The target is Arabidopsis thaliana homoarginine-6-hydroxylase 2-ODD-C23.2: MVIYHRKVVFTYVRAKRFYHFLNIEMVTDFKSLLPVIDISPLLAKCDDFDMAEDAGVVEVVGKLDRACRDVGFFYVIGHGISDDLINKVKEMTHQFFELPYEEKLKIKITPTAGYRGYQRIGVNFTSGKQDMHEAIDCYREFKQGKHGDIGKVLEGPNQWPGNPQEYKDLMEKYIKLCTDLSRNILRGISLALGGSPYEFEGKMLRDPFWVMRIIGYPGVNQENVIGCGAHTDYGLLTLINQDDDKTALQVKNVDGDWIPAIPIPGSFICNIGDMLTILSNGVYQSTLHKVINNSPKYRVCVAFFYETNFEAEVEPLDIFKEKHPRKETSQVAKRVVYGQHLINKVLTTFANLVENS

The starting design is an 88-residue minibinder: SEELIKQADWLLLEVKYLIFEARMLMEQGDLEEARRLLQEATELINKAQEIVDRALKLNPDSEEAKRLLEEVKKLIDRLEQLLEEIKN

Predicted starting complex, target first:
């Protein structure tokens, strides 16, 4: 209690030293630990115009900067989203994936459904290798015509499960909370980069698109089954809500080693994506990660992807070009049109559906 | 309507950004540019207040519009404070 109240929580160095002092054989290597960041001081002030000067905010911003420069993955605690909601999202997702295949197919992904809906095991590929998972793909809904011809591919409503009956209302509430949380974390990241709190809420960023993948990983009797192949996330920030009782997510650290992202109950796992790498002028690098399943138990993961505006043309922000001038690498200089890249990825990932439509 | 609330919220975000930049310029001693940004922020906050007032007229019980009105008042006070600091 006292140690936790002093905000001397799970620091990489302190946790390792404490376990060694007690001679506990279960202590993990420092290279195998992801940072744990209590963001409650940031959230308490994130709407205040003086937030940048608050001592609690400054402390959180320092932790965010170190995590994003190092591994690009961290646990988020003190985020204000209730344990009941986080757990209910996973529980209802388990209930849906436990339904007979014919029931899940009622919301199957199709081109006419805007590539929204259920995907059976074995239709997803990463780097040419089959991913052993099933999923529901959801995207931010938008008015017909809002995003021109490019956006027509994704027009239409999300296909939410009707069983459990409350699923849609729960998930829409959850998405709103994740959107707000991601925006507030990005204010801390903006300060960490030396900008104003609002650099990721500029004209091309302040009406963000979002993607949600609701993923089920079947139990396996084999070792090292690929649940999801190695990749980086495309957007700005990802919030991961996963089952607490199995470690399957692996993250590539700066030394090139794959480390486990051990679940911490009540936390989100948070990581940066490719668009943030571009916008930060390469200061923060998106991180390779994969899912390797070794468990006979079914595992659920709900991934929320906070993105740019759909029509954003993404390039390094001027303030970050000034504060962090590039002399070392050419790979971040390219301008990217987010919506076009998203559509290309959607069509390529589901080539089966494109070929059959 | 919800459209008025969204418009006001975006204007208030722009105001907060301008205040942040103006304060950084004041710390650097560039008071002319800081004053210019604070004057631009003042124009935007007045527009936001008008929009919030319209939203409250359409729905007097809107809790979000009431919240935005309180935020407008706080930002007006802050802008007046900063403009006075530049004079001294």
């Amino acid at each position: 209690m006292v140690i936790y109240h002093r905000k001397v929580v799970f620091t990489y160095v302190r946790a390792k030293r404490f376990y060694h002092f007690l001679n506990i054989e279960m202590v993990t290597d420092f290279k195998s630990l992801l940072p744990v960041i209590d963001i409650s001081p940031l959230l308490a002030k994130c709407d205040d115009f003086d937030m940048a000067e608050d001592a609690g905010v400054v402390e959180v911003v320092g932790k965010l900067d170190r995590a994003c420069r190092d591994v690009g993955f961290f646990y988020v605690i003190g985020h204000g989203i209730s344990d009941d909601l986080i757990n209910k999202v996973k529980e209802m997702t388990h209930q849906f994936f436990e339904l007979p295949y014919e029931e899940k197919l009622k919301i199957k992904i199709t081109p006419t459904a805007g590539y929204r809906g259920y995907q059976r095991i074995g239709v997803n590929f990463t780097s040419g290798k089959q991913d052993m998972h099933e999923a529901i793909d959801c995207y931010r809904e938008f008015k017909q015509g809002k995003h021109g011809d490019i956006g027509k591919v994704l027009e239409g409503p999300n296909q939410w499960p009707g069983n459990p009956q409350e699923y849609k209302d729960l998930m829409e509430k959850y998405i709103k909370l994740c959107t707000d949380l991601s925006r507030n974390i990005l204010r801390g990241i903006s300060l960490a980069l030396g900008g104003s709190p609002y650099e990721f809420e500029g004209k091309m960023l302040r009406d963000p698109f979002w993607v949600m993948r609701i993923i089920g990983y079947p139990g396996v009797n084999q070792e090292n089954v690929i649940g999801c192949g190695a990749h980086t996330d495309y957007g700005l920030l990802t919030l991961i809500n996963q089952d607490d009782d199995k470690t399957a997510l692996q993250v590539k650290n700066v030394d090139g080693d794959w480390i486990p992202a051990i679940p911490i109950p009540g936390s989100f796992i948070c990581n940066i994506g490719d668009m943030l790498t571009i916008l930060s002028n390469g200061v923060y690098q998106s991180t390779l990660h994969k899912v390797i399943n070794n468990s006979p138990k079914y595992r659920v993961c709900v991934a929320f992807f906070y993105e740019t505006n759909f029509e954003a043309e993404v390039e390094p922000l001027d303030i970050f070009k000034e504060k962090h001038p590039r002399k070392e690498t050419s790979q971040v200089a390219k301008r990217v049109v987010y919506g076009q890249h998203l559509i290309n990825k959607v069509l390529t990932t589901f080539a089966n559906l494109v070929e059959n439509s | 309507s919800e459209e008025l609330i969204k418009q006001a919220d975006w204007l208030l975000l722009e105001v907060k950004y301008l205040i942040f930049e103006a304060r950084m310029l004041m710390e650097q001693g560039d008071l002319e540019e800081a004053r210019r940004l604070l004057q631009e922020a003042t124009e935007l906050i007045n527009k936001a207040q008008e929009i919030v007032d319209r939203a409250l007229k359409l729905n007097p019980d809107s809790e979000e519009a009431k919240r935005l009105l309180e935020e407008v008042k706080k930002l007006i006070d802050r802008l007046e404070q900063l403009l006075e600091e530049i004079k001294n």

The site consists mostly of loops. Binder helix 1 lies against target S196, P197, Y198, E201, R206 and D207 and reaches E53, while helix 3 meets target F49 and D50. All structures and binding outcomes here come from prediction rather than experiment. Each mutant is built on the best binder so far, the parent, and compared with it.

What happens with D9→E and L13→Y in helix 1? D9 has no regular partner, while L13 rests against target Y198 and E201.

Result: The pair is predicted to be harmful and is dropped. The mutant cannot be placed reliably on the target, so we can only suspect that tyrosine is too bulky here.

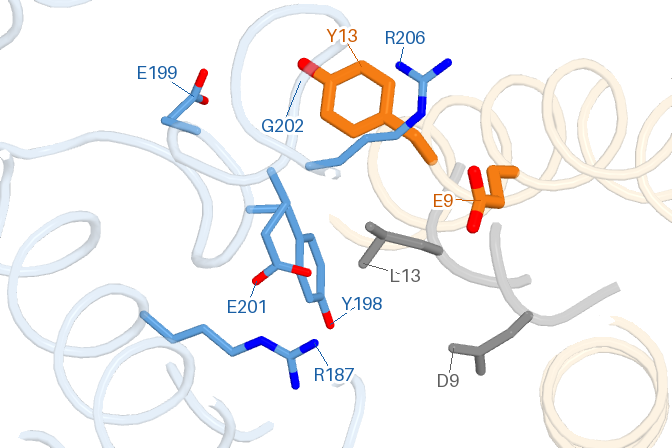
L13→Y and D9→E near target Y198, E201 and R206, with old side chains gray, new ones orange and target residues blue. Here and below, any dashes link polar atoms that lie close in one sampled model; the description keeps to bonds found in a majority of the models.

What if D9→E comes with K74→R instead? K74, in helix 3, only grazes target F49.

Result: Predicted affinity rises slightly, and this becomes the parent. Neither new side chain keeps a target contact, leaving the small gain unexplained.

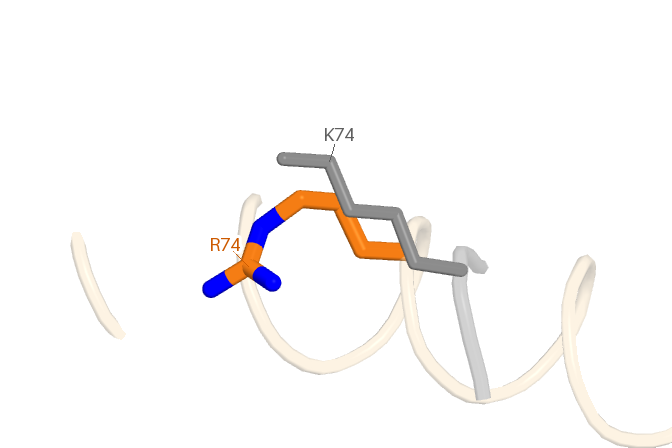
K74→R, with no target residue near enough to draw.

How does the binder take I19→L with R74→K? I19, in helix 1, brushes target F49, and R74 has no lasting contact.

Result: The edits are predicted to be harmless but bring no gain, so the parent stays. L19 settles against the target's F49 ring, showing that a closer contact need not improve a design.

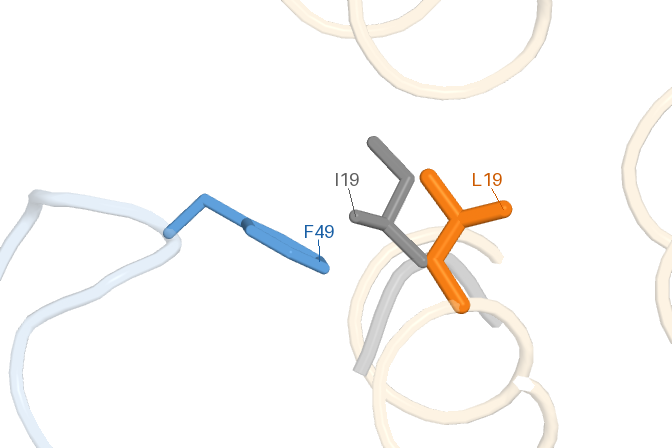
I19→L beside target F49.

And R74→K with Q81→R? Neither helix 3 residue consistently reaches the target.

Result: Predicted affinity falls, and both edits are discarded. The replacements also lack steady partners, so the contacts offer no explanation.

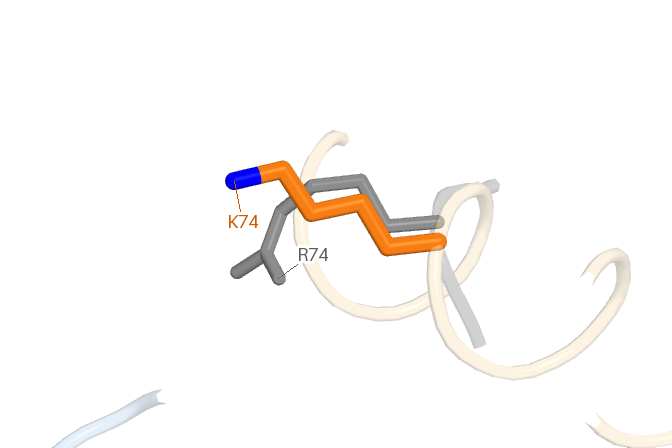
R74→K, with no target residue within drawing range.

What do you expect from E9→D and L13→V? E9 is unengaged, while L13 lies against target Y198, E201 and R206.

Result: Predicted affinity rises sharply, giving a new parent. V13 keeps target Y198 and E201 but leaves R206, D9 grazes target R183, and binder K16 gains a hydrogen bond to the backbone of target D47. The smaller valine may let the helix seat better, although the two edits are not tested separately.

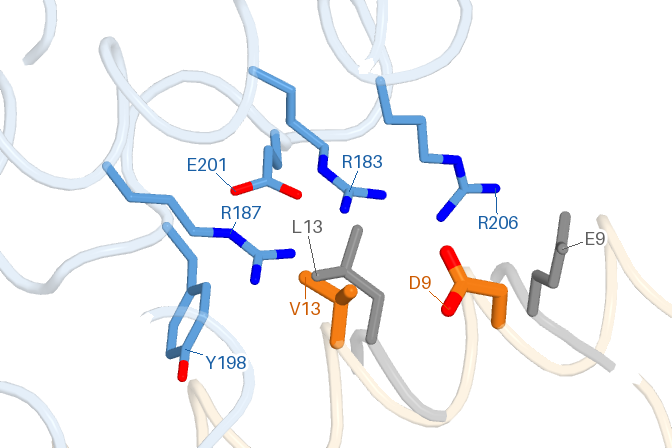
L13→V and E9→D among target R183, Y198, E201 and R206.

Where do V13→L, E14→D and E71→L lead? V13 sits on target Y198 and E201, E14 in helix 1 has no stable partner, and E71 in helix 3 skims target D47.

Result: The combination is predicted to be damaging and is not kept. L13 adds target R206 to its contacts, and L71 still skims D47. Binder D14, K6, R23 and R67 form salt bridges with target R206, D207, D50 and D47, respectively. Yet binder K16 loses its hold on target D47 and F49, perhaps because leucine shifts the helix.

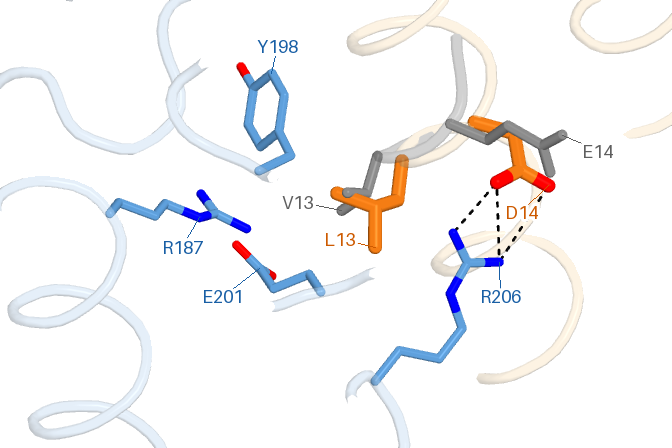
V13→L and E14→D near target Y198, E201 and R206.

What does E14→D do alone, shortening a side chain with no regular target contact?

Result: It is predicted to be tolerated, with no real change, and the parent stands. Binder D14 and K6 again pair with target R206 and D207. Exposed salt bridges may barely repay the cost of shedding water. This suggests that the previous loss involves the edits at 13 or 71.

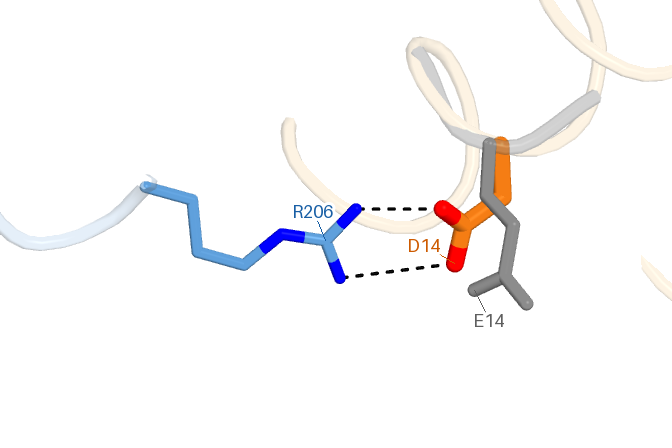
E14→D beside target R206.

How about W10→E, V13→K and F20→W, all in helix 1? W10 lies on target R206 and D207 and hydrogen-bonds to the R206 backbone. V13 meets target Y198 and E201, and F20 covers target G195, S196 and P197.

Result: Predicted affinity falls steeply, and the parent is retained. No dependable bound arrangement emerges. Putting charges at two packing positions is a plausible cause, but the larger ring at 20 could contribute.

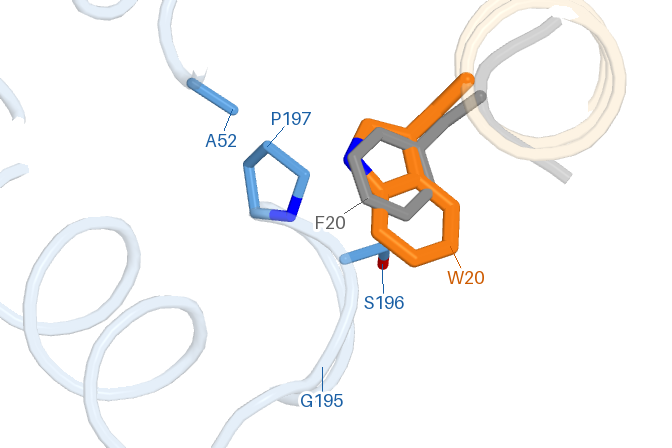
F20→W near target A52, G195, S196 and P197.

What follows from V13→L, E21→Y and L75→A? V13 touches target Y198 and E201, E21 in helix 1 sits near the similarly charged target E199, and L75 in helix 3 leans on target F49.

Result: Predicted affinity holds about level, so nothing is carried forward. Y21 contacts target S196, E199 and I319, hydrogen-bonding to E199 and the S196 backbone, and A75 still meets target F49. L13 reaches target R206, while binder K16 again loses its bond to target D47. Gains and losses may be cancelling.

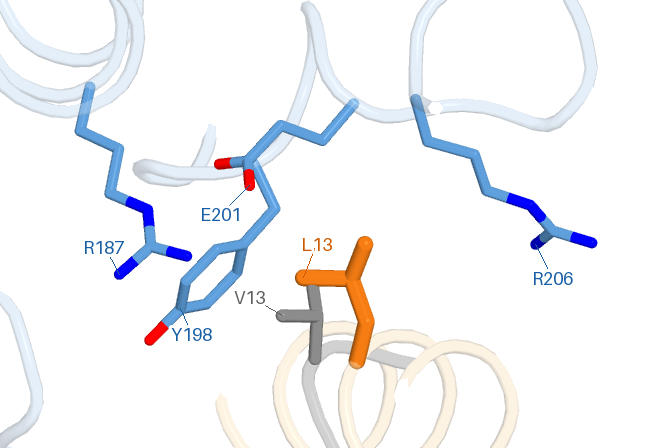
V13→L among target R187, Y198, E201 and R206.

What if L75→A is paired with R74→K? L75 rests on target F49, whereas R74 has no steady partner.

Result: This is predicted to be advantageous and becomes the parent. Target F49 keeps its contact with A75, is brushed by K74 and now also meets binder I19. Alanine may give the ring room to nestle between the helices, though K74 could share the credit.

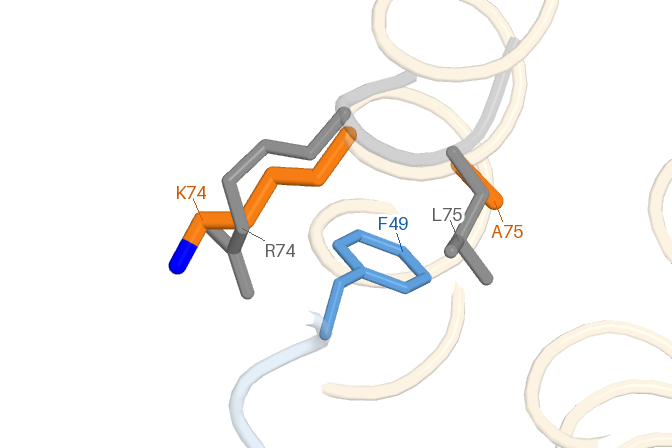
L75→A and R74→K around target F49.

How do W10→F, E21→T and R23→Y fare? W10 holds target R206 and D207, E21 neighbours target E199, and R23 in helix 1 forms salt bridges with target D50 and E53.

Result: The set is predicted to be very harmful and is rejected. F10 preserves the packing and has a backbone hydrogen bond with target R206, while T21 has no lasting contact. Y23 turns to target R6, and binder V13 and K16 lose target Y198 and D47, respectively. Removing arginine's charge may unseat the helix, but no edit is isolated.

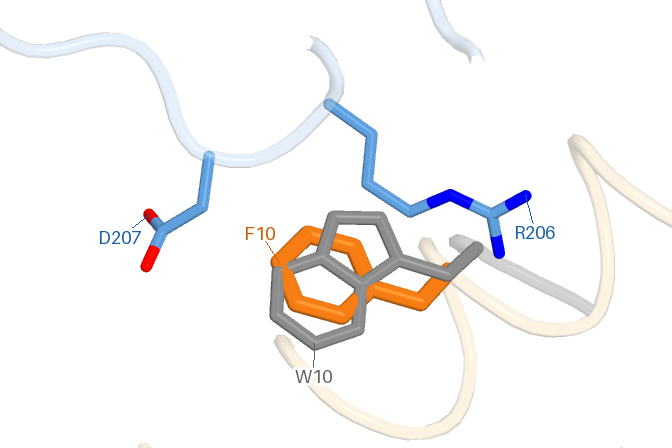
W10→F beside target R206 and D207.

What would D9→W, V13→L and A75→L do? D9 now forms a salt bridge with target R183, V13 contacts target Y198 and E201, and A75 meets target F49.

Result: Predicted affinity falls a long way, leaving the parent in place. W9 only skims target R183 and R187, while L13 keeps valine's partners. Target F49 scarcely meets L75 and parts from binder K16. The lost charge pair and added bulk are both plausible causes.

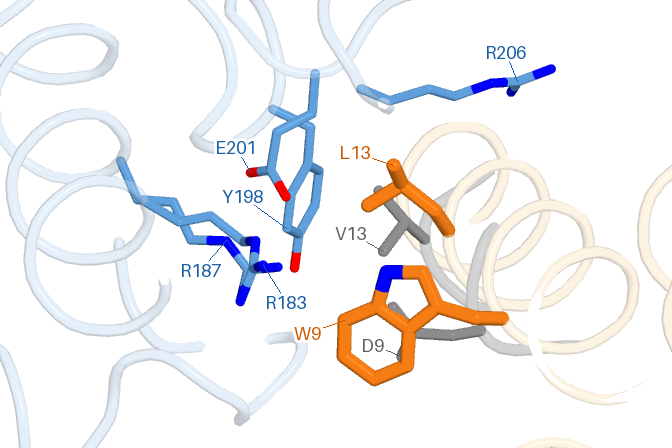
V13→L and D9→W near target R183, R187, Y198 and E201.

What about Y17→I and R78→N? Y17 in helix 1 spans target S196 and Y198, while R78 in helix 3 lies on target F49 and pairs with D50.

Result: These edits are predicted to be severely damaging and are set aside. I17 retains only target Y198, and N78 only target F49. Despite new polar contacts elsewhere, binder W10 loses target D207 and its hydrogen bond to R206. The shorter side chains probably cannot span the same surfaces, and either edit could be responsible.

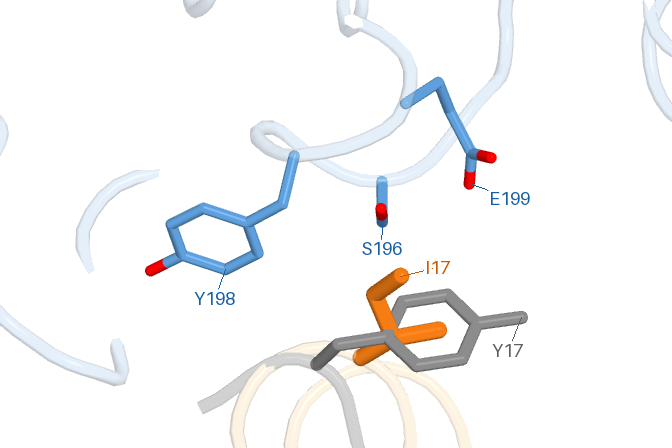
Y17→I near target S196, Y198 and E199.

What comes of D9→E, V13→L and A75→F? D9 pairs with target R183, V13 rests on target Y198 and E201, and A75 touches target F49.

Result: Predicted affinity falls heavily, and the parent remains. E9 keeps the charge but not the salt bridge, L13 adds target R206, and F75 lies against target F49. Binder W10 and K16 lose their hydrogen bonds to the target backbone, suggesting that the larger residues displace helix 1.

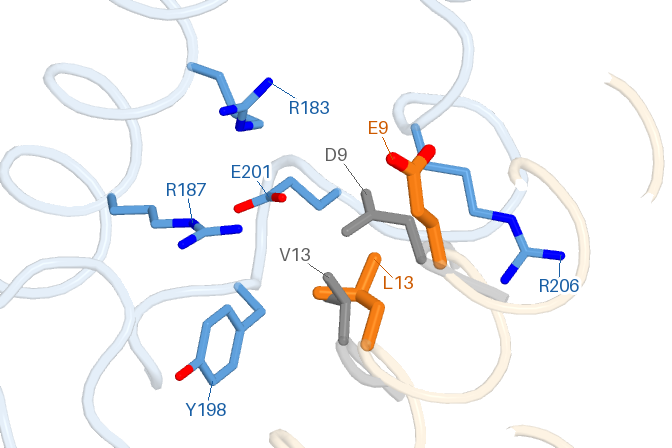
V13→L and D9→E near target R183, Y198, E201 and R206.

The best design, predicted to bind far better than the start, differs from it only by L13→V and L75→A: SEELIKQADWLLVEVKYLIFEARMLMEQGDLEEARRLLQEATELINKAQEIVDRALKLNPDSEEAKRLLEEVKKAIDRLEQLLEEIKN

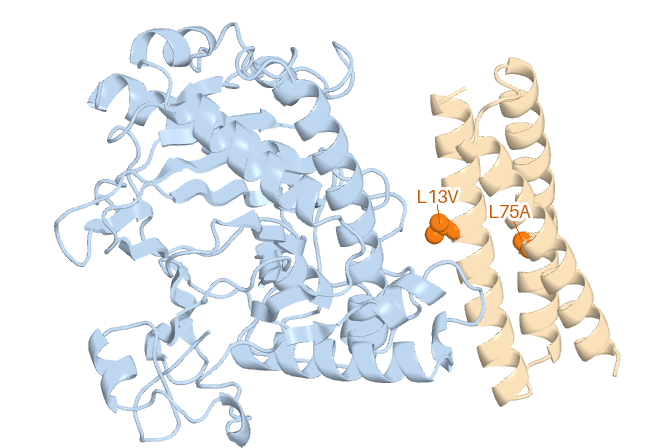
The whole final complex, target pale blue and binder pale orange, with the changed side chains V13 and A75 as orange spheres.

The predictions favor aromatic residues along helix 1: W10 on target R206 and D207, Y17 on target S196 and Y198, and F20 on target S196 and P197. They favor complementary charges too, with D9 facing target R183, R23 facing target D50 and E53, and R78 facing D50, though the evidence for both groups comes from combined edits.

Small nonpolar residues appear to suit positions 13 and 75, with I19 against target F49 and K16 bonded to the target's D47 backbone. Against this target, the predictions advise against bulk at 13 or 75, stripping away the aromatic and arginine contacts, and counting on extra salt bridges alone.